User: The target is uS8, a protein of the bacterial small ribosomal subunit: MMVKDPISNFIVKLLNAGKAGKPTVLMSYSKHVAAIAEVLQKEGFLASVERKGKKPAKHLEVVIAFNEQKQSKINGVDRISKPSRRVYEQSKHLHPVMNGLGRLILSTPRGIMTDRTARKERVGGELLFKIW

The starting binder is an antibody Fv: VH: EVQLVESGGGLVQPGGSLRLSCATSGFTFSNYVMSWVRQPPGKALEWLGFITDKARGETTEYSASVKGRFSISRDNSQSILYLQMNTLRAEDSATYYCARINLYTPEMDYWGQGTSVTVSS VL: DIVMTQSPSSLAVSAGEKVTMSCKSSQSLQLSYNKINILAWYQQKPGQSPKLLIYWASNRESGVPDRFTGSGSGTDFTLTINGVQAEDLAVYYCKQPVRGNTFGGGTKLELK

A model of the two together, with the target as the first chain:
Amino acid sequence: MMVKDPISNFIVKLLNAGKAGKPTVLMSYSKHVAAIAEVLQKEGFLASVERKGKKPAKHLEVVIAFNEQKQSKINGVDRISKPSRRVYEQSKHLHPVMNGLGRLILSTPRGIMTDRTARKERVGGELLFKIW
Amino acid sequence: EVQLVESGGGLVQPGGSLRLSCATSGFTFSNYVMSWVRQPPGKALEWLGFITDKARGETTEYSASVKGRFSISRDNSQSILYLQMNTLRAEDSATYYCARINLYTPEMDYWGQGTSVTVSS
Amino acid sequence: DIVMTQSPSSLAVSAGEKVTMSCKSSQSLQLSYNKINILAWYQQKPGQSPKLLIYWASNRESGVPDRFTGSGSGTDFTLTINGVQAEDLAVYYCKQPVRGNTFGGGTKLELK
């Protein structure tokens, strides 16, 4: 019995496309994944996030950020909370990821945010994944 | 050639302050997370903190042992990393190293030669 | 916090012998998807600054001789030196960078 995990599908697609040097990734639109993508853009992992198409065929088009050496700015991802096992944490227990090169992405009552934003706003939530 | 050179160490009284510098060359300093590590004589290495690159906002994190007393800063125009040490104690006596964080691994791939700090009356 | 425990604290061997030393972490250092273990080994020769030897548990840094081999996964890691040479006299530290940075206590290698 396979458990659906659109977040894992998204972040694995980003990692794989970046490794292949393919900057553009297309996904079926989802409000949740779009919110995650917007945070990743704000943090510099994605160059752009655009919603395209009309219902029911809506798409999310994301462009991976690359450095001046044409290397993807996404070096790795690590899925934490899964549909089969959810993981939650208080803001005071959040720590920097990979010497500050990474971010922990959370789902909180105030929306999708990073570990840095969650500590600043003193909100906890579900730990979705790490990215760096 | 990547080089890191610490300076500013010396003898200081307990309760005193000292600022260490780490002059860097051979890489684009503003693109790298930088770190300080110390080693008391005859003892293990101890991480002190890091400061992120320019694009990540130059944010800092500290180990519990120095948080509130030490601060890390950087001058990206001069490619210099700083460690400001306040309220110094005898247990702060150590060799202090700066290190560059590799953007990929993220390990300390280049280290300076160290500068010695002695805290005694 | 992730605690790193190294053993033994010191060991003495004859030149040409095989050496192993242990590093244990209080939490798994293995990533979910690609199973990479984020664990490094550093060498510090007498009077010198530390030098990165191994990253991701088993990858040698550029210029590191192939007699140095890192292995292990999860919480248990080993550094092996196959055919110890005089220039290998040093203290060896393991370190994790996943959550802060934590060095082990070190293993000092001496020649008999």
């Amino acid at each position: 019995m396979m458990v659906k995990d659109p977040i894992s599908n998204f972040i694995v697609k980003l990692l794989n496309a970046g490794k292949a040097g393919k900057p553009t990734v297309l996904m079926s639109y989802s409000k949740h994944v779009a919110a995650i993508a917007e945070v990743l853009q704000k943090e510099g992992f994605l160059a752009s996030v655009e919603r395209k198409g009309k219902k029911p065929a809506k798409h999310l088009e994301v462009v991976i950020a690359f450095n001046e050496q044409k290397q993807s700015k996404i070096n790795g991802v690590d899925r934490i909370s899964k549909p089969s096992r959810r993981v939650y944490e208080q803001s005071k227990h959040l720590h920097p990821v990979m010497n500050g090169l990474g971010r922990l992405i959370l789902s909180t009552p105030r929306g999708i945010m990073t570990d840095r934003t969650a500590r600043k706003e003193r909100v906890g939530g579900e730990l979705l994944f790490k990215i760096w | 050639e990547v080089q890191l050179v610490e300076s500013g160490g010396g003898l200081v009284q307990p309760g005193g302050s000292l600022r260490l510098s780490c002059a860097t060359s051979g890489f684009t300093f503003s693109n790298y997370v930088m770190s300080w590590v110390r080693q008391p004589p005859g003892k293990a290495l101890e991480w002190l903190g890091f400061i992120t690159d320019k694009a990540r906002g130059e944010t800092t994190e500290y180990s519990a042992s120095v948080k509130g007393r030490f601060s890390i800063s950087r001058d990206n125009s001069q490619s210099i990393l700083y460690l400001q040490m306040n309220t110094l104690r005898a247990e702060d006596s150590a060799t202090y190293y700066c290190a560059r964080i590799n953007l990929y691994t993220p390990e300390m791939d280049y280290w300076g030669q160290g500068t010695s700090v002695t805290v005694s009356s | 916090d992730i605690v790193m425990t190294q053993s033994p604290s010191s060991l003495a061997v004859s030149a040409g012998e095989k050496v192993t030393m242990s590093c244990k972490s209080s939490q798994s250092l293995q990533l979910s998807y690609n199973k990479i273990n984020i664990l490094a080994w550093y060498q510090q020769k007498p009077g010198q600054s530390p030098k990165l030897l191994i990253y991701w548990a088993s990858n040698r840094e550029s210029g590191v001789p192939d007699r140095f081999t890192g292995s292990g996964s999860g919480t248990d890691f080993t550094l092996t030196i196959n055919g110890v040479q005089a220039e290998d006299l040093a203290v060896y530290y393991c370190k994790q960078p996943v959550r802060g940075n934590t060095f082990g206590g070190g293993t000092k290698l001496e020649l008999k």

Where is the site?

Model: It centres on the target's loop from His95 to Leu101, flanked by a strand carrying Asp78 and a helix carrying Arg116 and Arg119. Binder residues are marked HC (heavy chain) or LC (light chain), numbered sequentially along each; unmarked residues are the target's. Every structure, gain, loss and tie here is computed, not measured.

User: Say we engineer in HC F50Q and L103N with LC V98L and G100M. HC Phe50 rests on Pro96, Asn99 and Gly100, LC Val98 shares a backbone hydrogen bond with Met98, and the other two only graze the target. Gain, loss or no real change?

Model: A large predicted loss. No reliable pose emerges, and the four replacements cannot be judged separately.

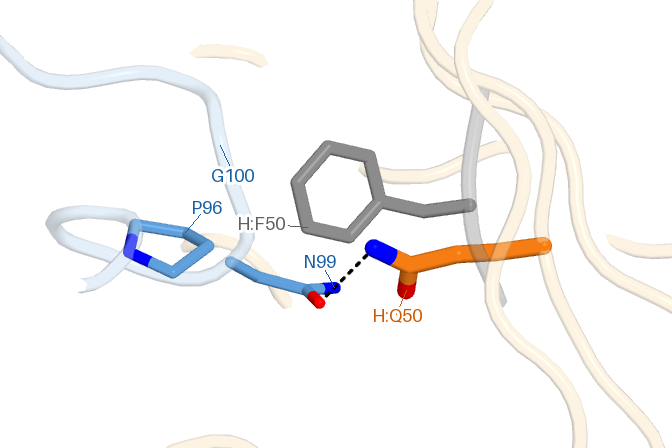
HC F50Q by Pro96, Asn99 and Gly100, with the old side chain gray, the new one orange and target residues blue. The close-ups each come from a single predicted structure, whose polar contacts are dashed; the discussion ignores those that don't recur across predictions.

User: Would HC F50E with I101W strengthen the grip? HC Phe50 covers the central loop, and HC Ile101 touches Asn99.

Model: No, the predicted grip is far weaker, again without a dependable pose. Burying a charge or crowding in a tryptophan could be responsible.

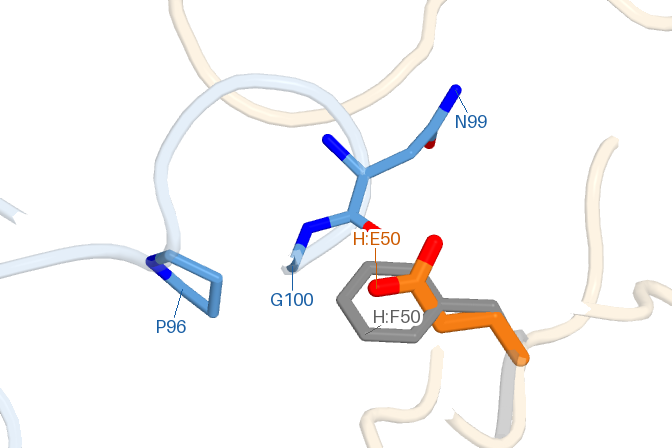
HC F50E, laid onto the earlier pose, by Pro96, Asn99 and Gly100.

User: HC Pro106 and LC Val98 touch Met98, LC Leu31 touches Asp78 and Trp132, and LC Tyr33 lies against Val12 and Val77. Tighter or looser after HC P106H with LC L31M, Y33S and V98W?

Model: Much looser, by prediction. The variant's placement is too uncertain for contacts to explain why.

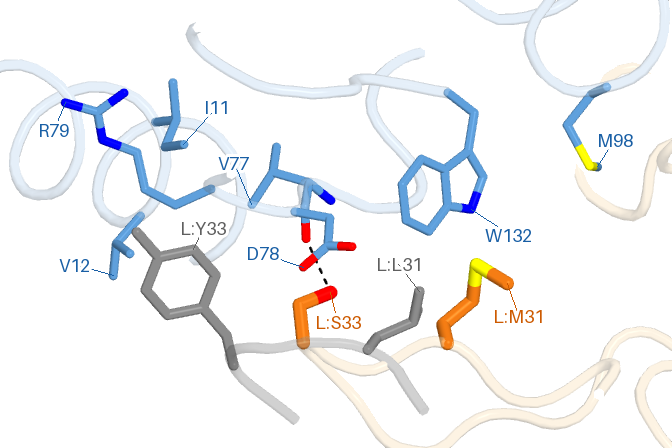
LC Y33S and L31M by Ile11, Val12, Val77, Asp78, Arg79, Met98 and Trp132.

User: LC Gly100 only brushes Pro96 and Asn99. Claim: LC G100L binds better than the working design. Agree?

Model: Disagree; they are predicted about equal. The leucine settles against Pro96, but LC Val98 loses its backbone bond to Met98, perhaps cancelling the benefit. The starting design stays.

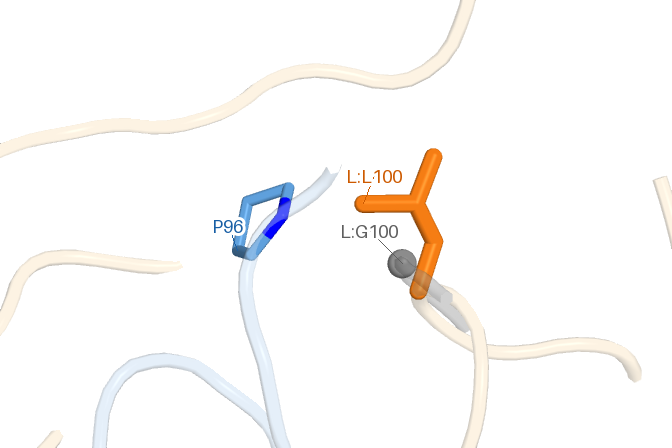
LC G100L by Pro96.

User: Say we make HC I101M and N102Q with LC G100Y and N101H. HC Ile101 touches Asn99, LC Asn101 hydrogen-bonds to it, and the others skim the loop. Gain, loss or neither?

Model: A large computed loss, with no trustworthy pose. Disturbing Asn99's surroundings is one possible cause.

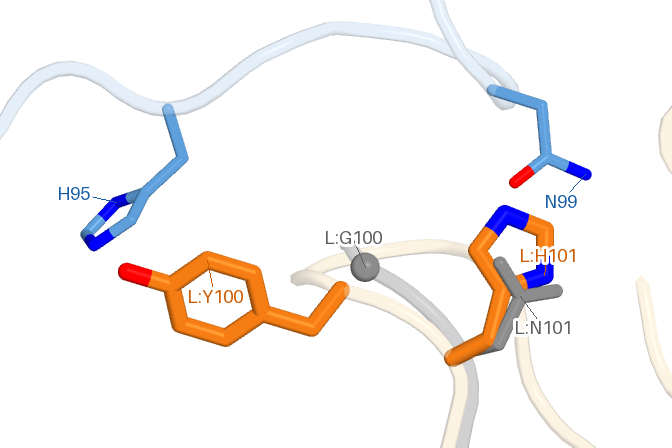
LC G100Y and N101H, laid onto the earlier pose, by His95 and Asn99.

User: Would HC Y104F with LC S32F, V98L and G100A strengthen binding? LC Ser32 hydrogen-bonds to Asp78 and Arg79, LC Val98 to Met98, and the others make glancing contact.

Model: No, predicted binding weakens. The new phenylalanines find packing, HC Phe104 on Asn75 and LC Phe32 on Arg79 and Lys82. But the serine's side-chain bonds and the backbone bond to Met98 disappear, which may outweigh that.

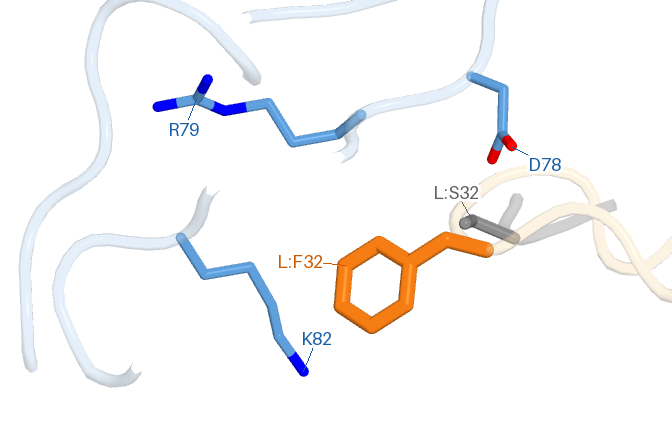
LC S32F by Asp78, Arg79 and Lys82.

User: HC Pro106 sits against Met98 and Leu101, its backbone bonded to Asn99. Tighter or looser after HC P106S?

Model: Tighter, in the prediction, so this becomes the working design. Serine keeps the backbone bond and adds hydrogen bonds to Asn99 and the backbone of Met98. A small hydroxyl probably satisfies polar groups that proline's ring cannot.

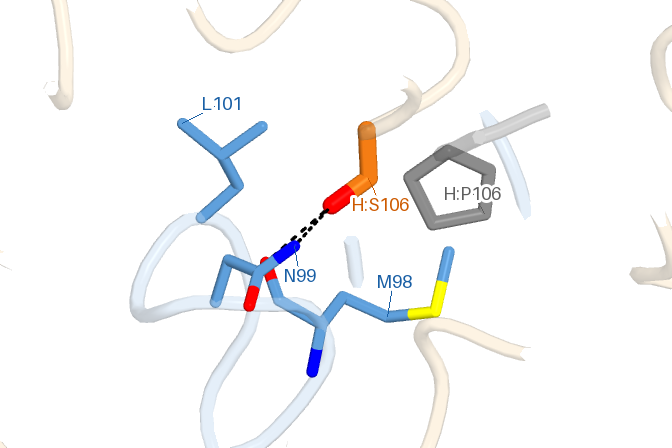
HC P106S by Met98, Asn99 and Leu101.

User: LC Tyr33 hydrogen-bonds to Ser8 and lies against Val12, Val77 and Arg79. Claim: LC Y33F binds better. Agree?

Model: Disagree; predicted binding is about level, so tyrosine stays. Phenylalanine loses the Ser8 bond but fills the same patch, suggesting the ring matters more than the hydroxyl.

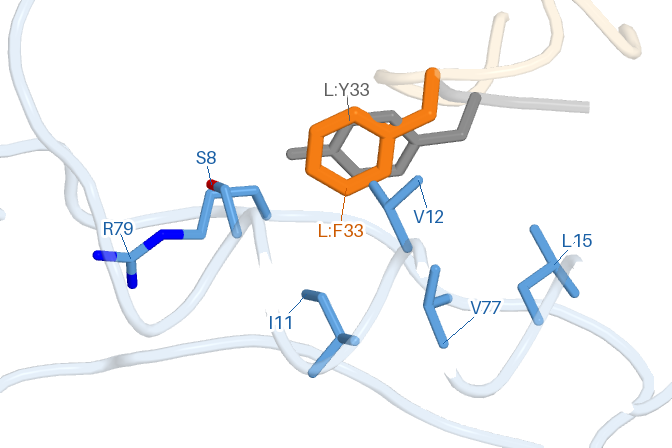
LC Y33F by Ser8, Ile11, Val12, Leu15, Val77 and Arg79.

User: Say we introduce HC A55E, where alanine has no lasting target contact. Gain, loss or neither?

Model: No real predicted change, and it is set aside. The glutamate just grazes Lys73, apparently too loosely to form a salt bridge.

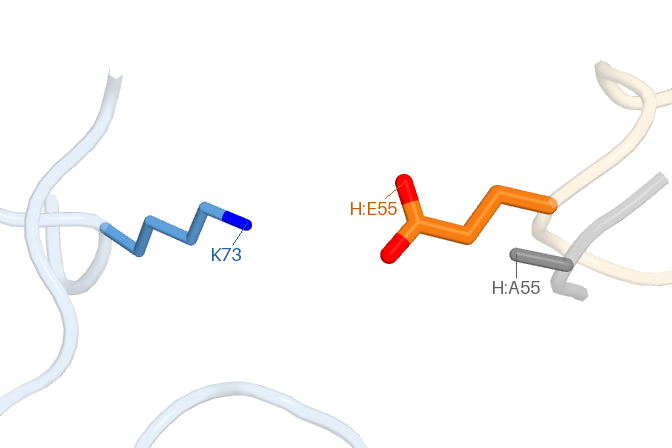
HC A55E by Lys73.

User: Would HC Y104M and S106V with LC I38Y and P97K strengthen the grip? HC Tyr104 touches Asn75, HC Ser106 bonds to Met98 and Asn99, LC Ile38 touches Met98, and LC Pro97 skims the loop.

Model: No, the modelled grip weakens sharply. LC Tyr38 bonds to Trp132 and LC Lys97 reaches Met98, but HC Met104 loses contact and HC Val106 offers only packing. Losing the serine's hydrogen bonds plausibly contributes.

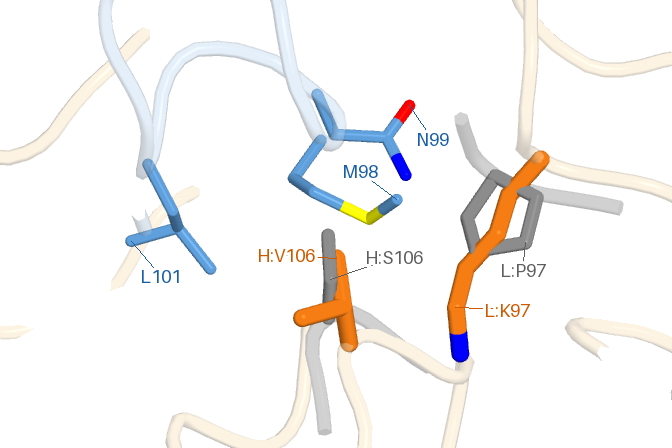
HC S106V and LC P97K by Met98, Asn99 and Leu101.

User: HC Val33 touches Leu101, HC Leu103 grazes it, HC Phe50 covers the loop, and LC Arg99 bonds to His95. Tighter or looser after HC V33L, F50G and L103M with LC R99K?

Model: Far looser, as computed. HC Leu33 and HC Met103 rest on Leu101, but LC Lys99 meets His95 without bonding and HC Gly50 loses contact. Every variant replacing HC Phe50 fares badly, which hints that its ring matters, though none changes it alone.

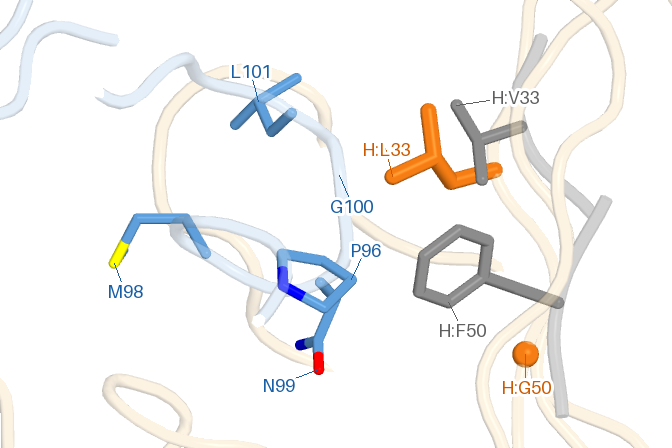
HC V33L and F50G by Pro96, Met98, Asn99, Gly100 and Leu101.

User: HC Gly57 grazes Arg116, LC Pro97 grazes Met98 and Asn99, LC Tyr33 bonds to Ser8, and LC Arg99 to His95. Claim: HC G57D with LC Y33F, P97N and R99K binds better. Agree?

Model: Agree, it is predicted to, and all four join the working design. HC Asp57 forms a salt bridge with Arg116, LC Asn97 hydrogen-bonds to Asn99, and the backbone of LC Phe33 bonds to Asp78. These may outweigh the lost bonds to Ser8, His95 and Met98, but no single replacement can be credited.

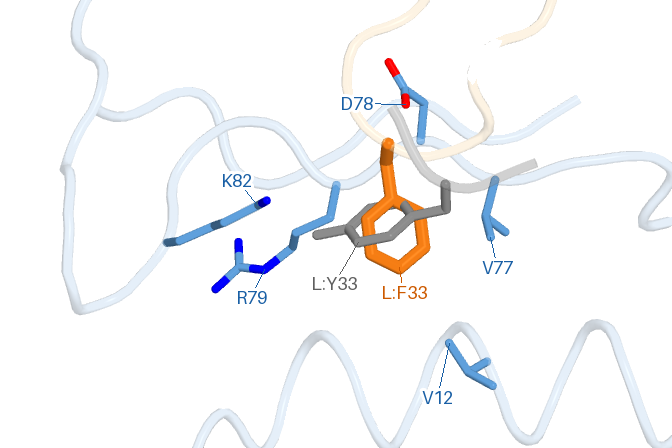
LC Y33F, with the old binder laid onto the new pose, by Val12, Val77, Asp78, Arg79 and Lys82.

User: Say we pair HC A55E with HC T59D. The alanine has no steady contact, and the threonine brushes Arg116. Gain, loss or neither?

Model: A predicted gain, and both are kept. HC Asp59 adds another salt bridge to Arg116, while HC Glu55 again only grazes Lys73. Since HC A55E alone was neutral in the earlier design, the aspartate is the likelier cause.

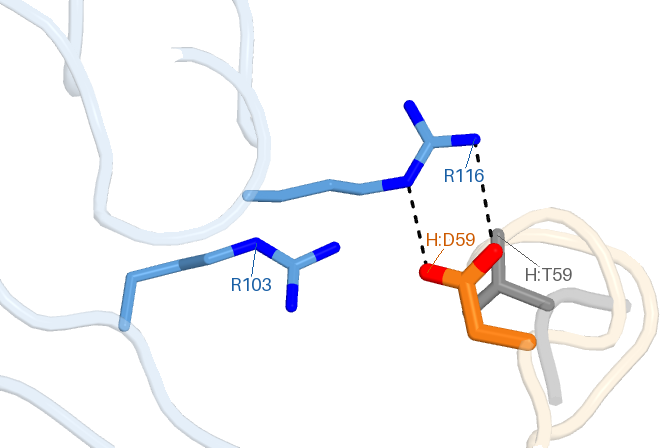
HC T59D by Arg103 and Arg116.

User: LC Asn101 hydrogen-bonds to Asn99. Would LC N101H strengthen binding?

Model: No, predicted binding falls steeply, no credible pose remains, and the replacement is dropped. The bulkier ring probably cannot reproduce the amide's fit against Asn99. It may also account for the earlier loss that included it.

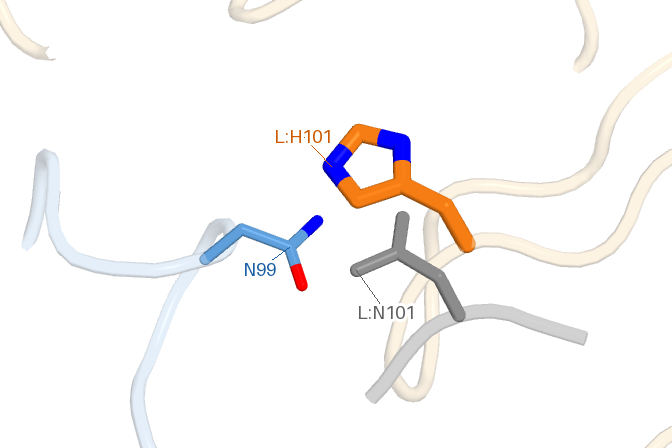
LC N101H by Asn99.

User: Which design is best overall?

Model: The one carrying HC A55E, G57D, T59D and P106S with LC Y33F, P97N and R99K: VH: EVQLVESGGGLVQPGGSLRLSCATSGFTFSNYVMSWVRQPPGKALEWLGFITDKERDEDTEYSASVKGRFSISRDNSQSILYLQMNTLRAEDSATYYCARINLYTSEMDYWGQGTSVTVSS VL: DIVMTQSPSSLAVSAGEKVTMSCKSSQSLQLSFNKINILAWYQQKPGQSPKLLIYWASNRESGVPDRFTGSGSGTDFTLTINGVQAEDLAVYYCKQNVKGNTFGGGTKLELK

It is predicted to bind far better than the start, with a confidently modelled interface.

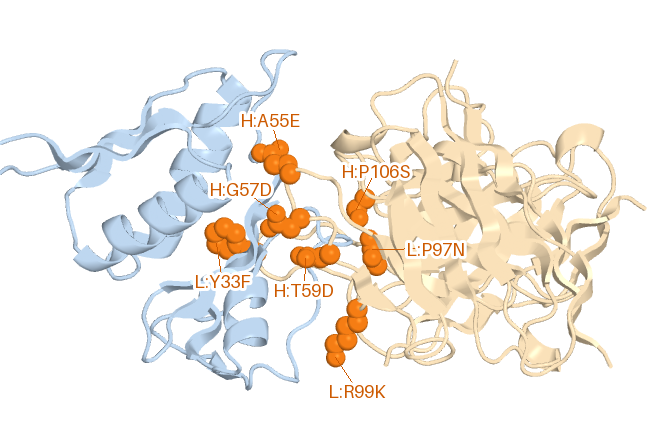
The final complex, target pale blue and binder pale orange, with side chains that differ from the start as orange spheres.

User: What does this target want from a binder?

Model: The predictions favor compact polar partners for Asn99: serine at HC 106 and asparagine at LC 101, with another at LC 97 in the best design. They favor acidic side chains facing the helix, with HC Asp57 and HC Asp59 on Arg116 and HC Glu61 on Arg119. Aromatic rings appear to suit HC 50, over Pro96 to Gly100, and LC 33, against Val12 and Val77, where tyrosine or phenylalanine serves.

They argue against histidine at LC 101 and, less certainly because those replacements come in groups, against removing HC Phe50 or trading the serines at HC 106 and LC 32 for hydrophobic residues.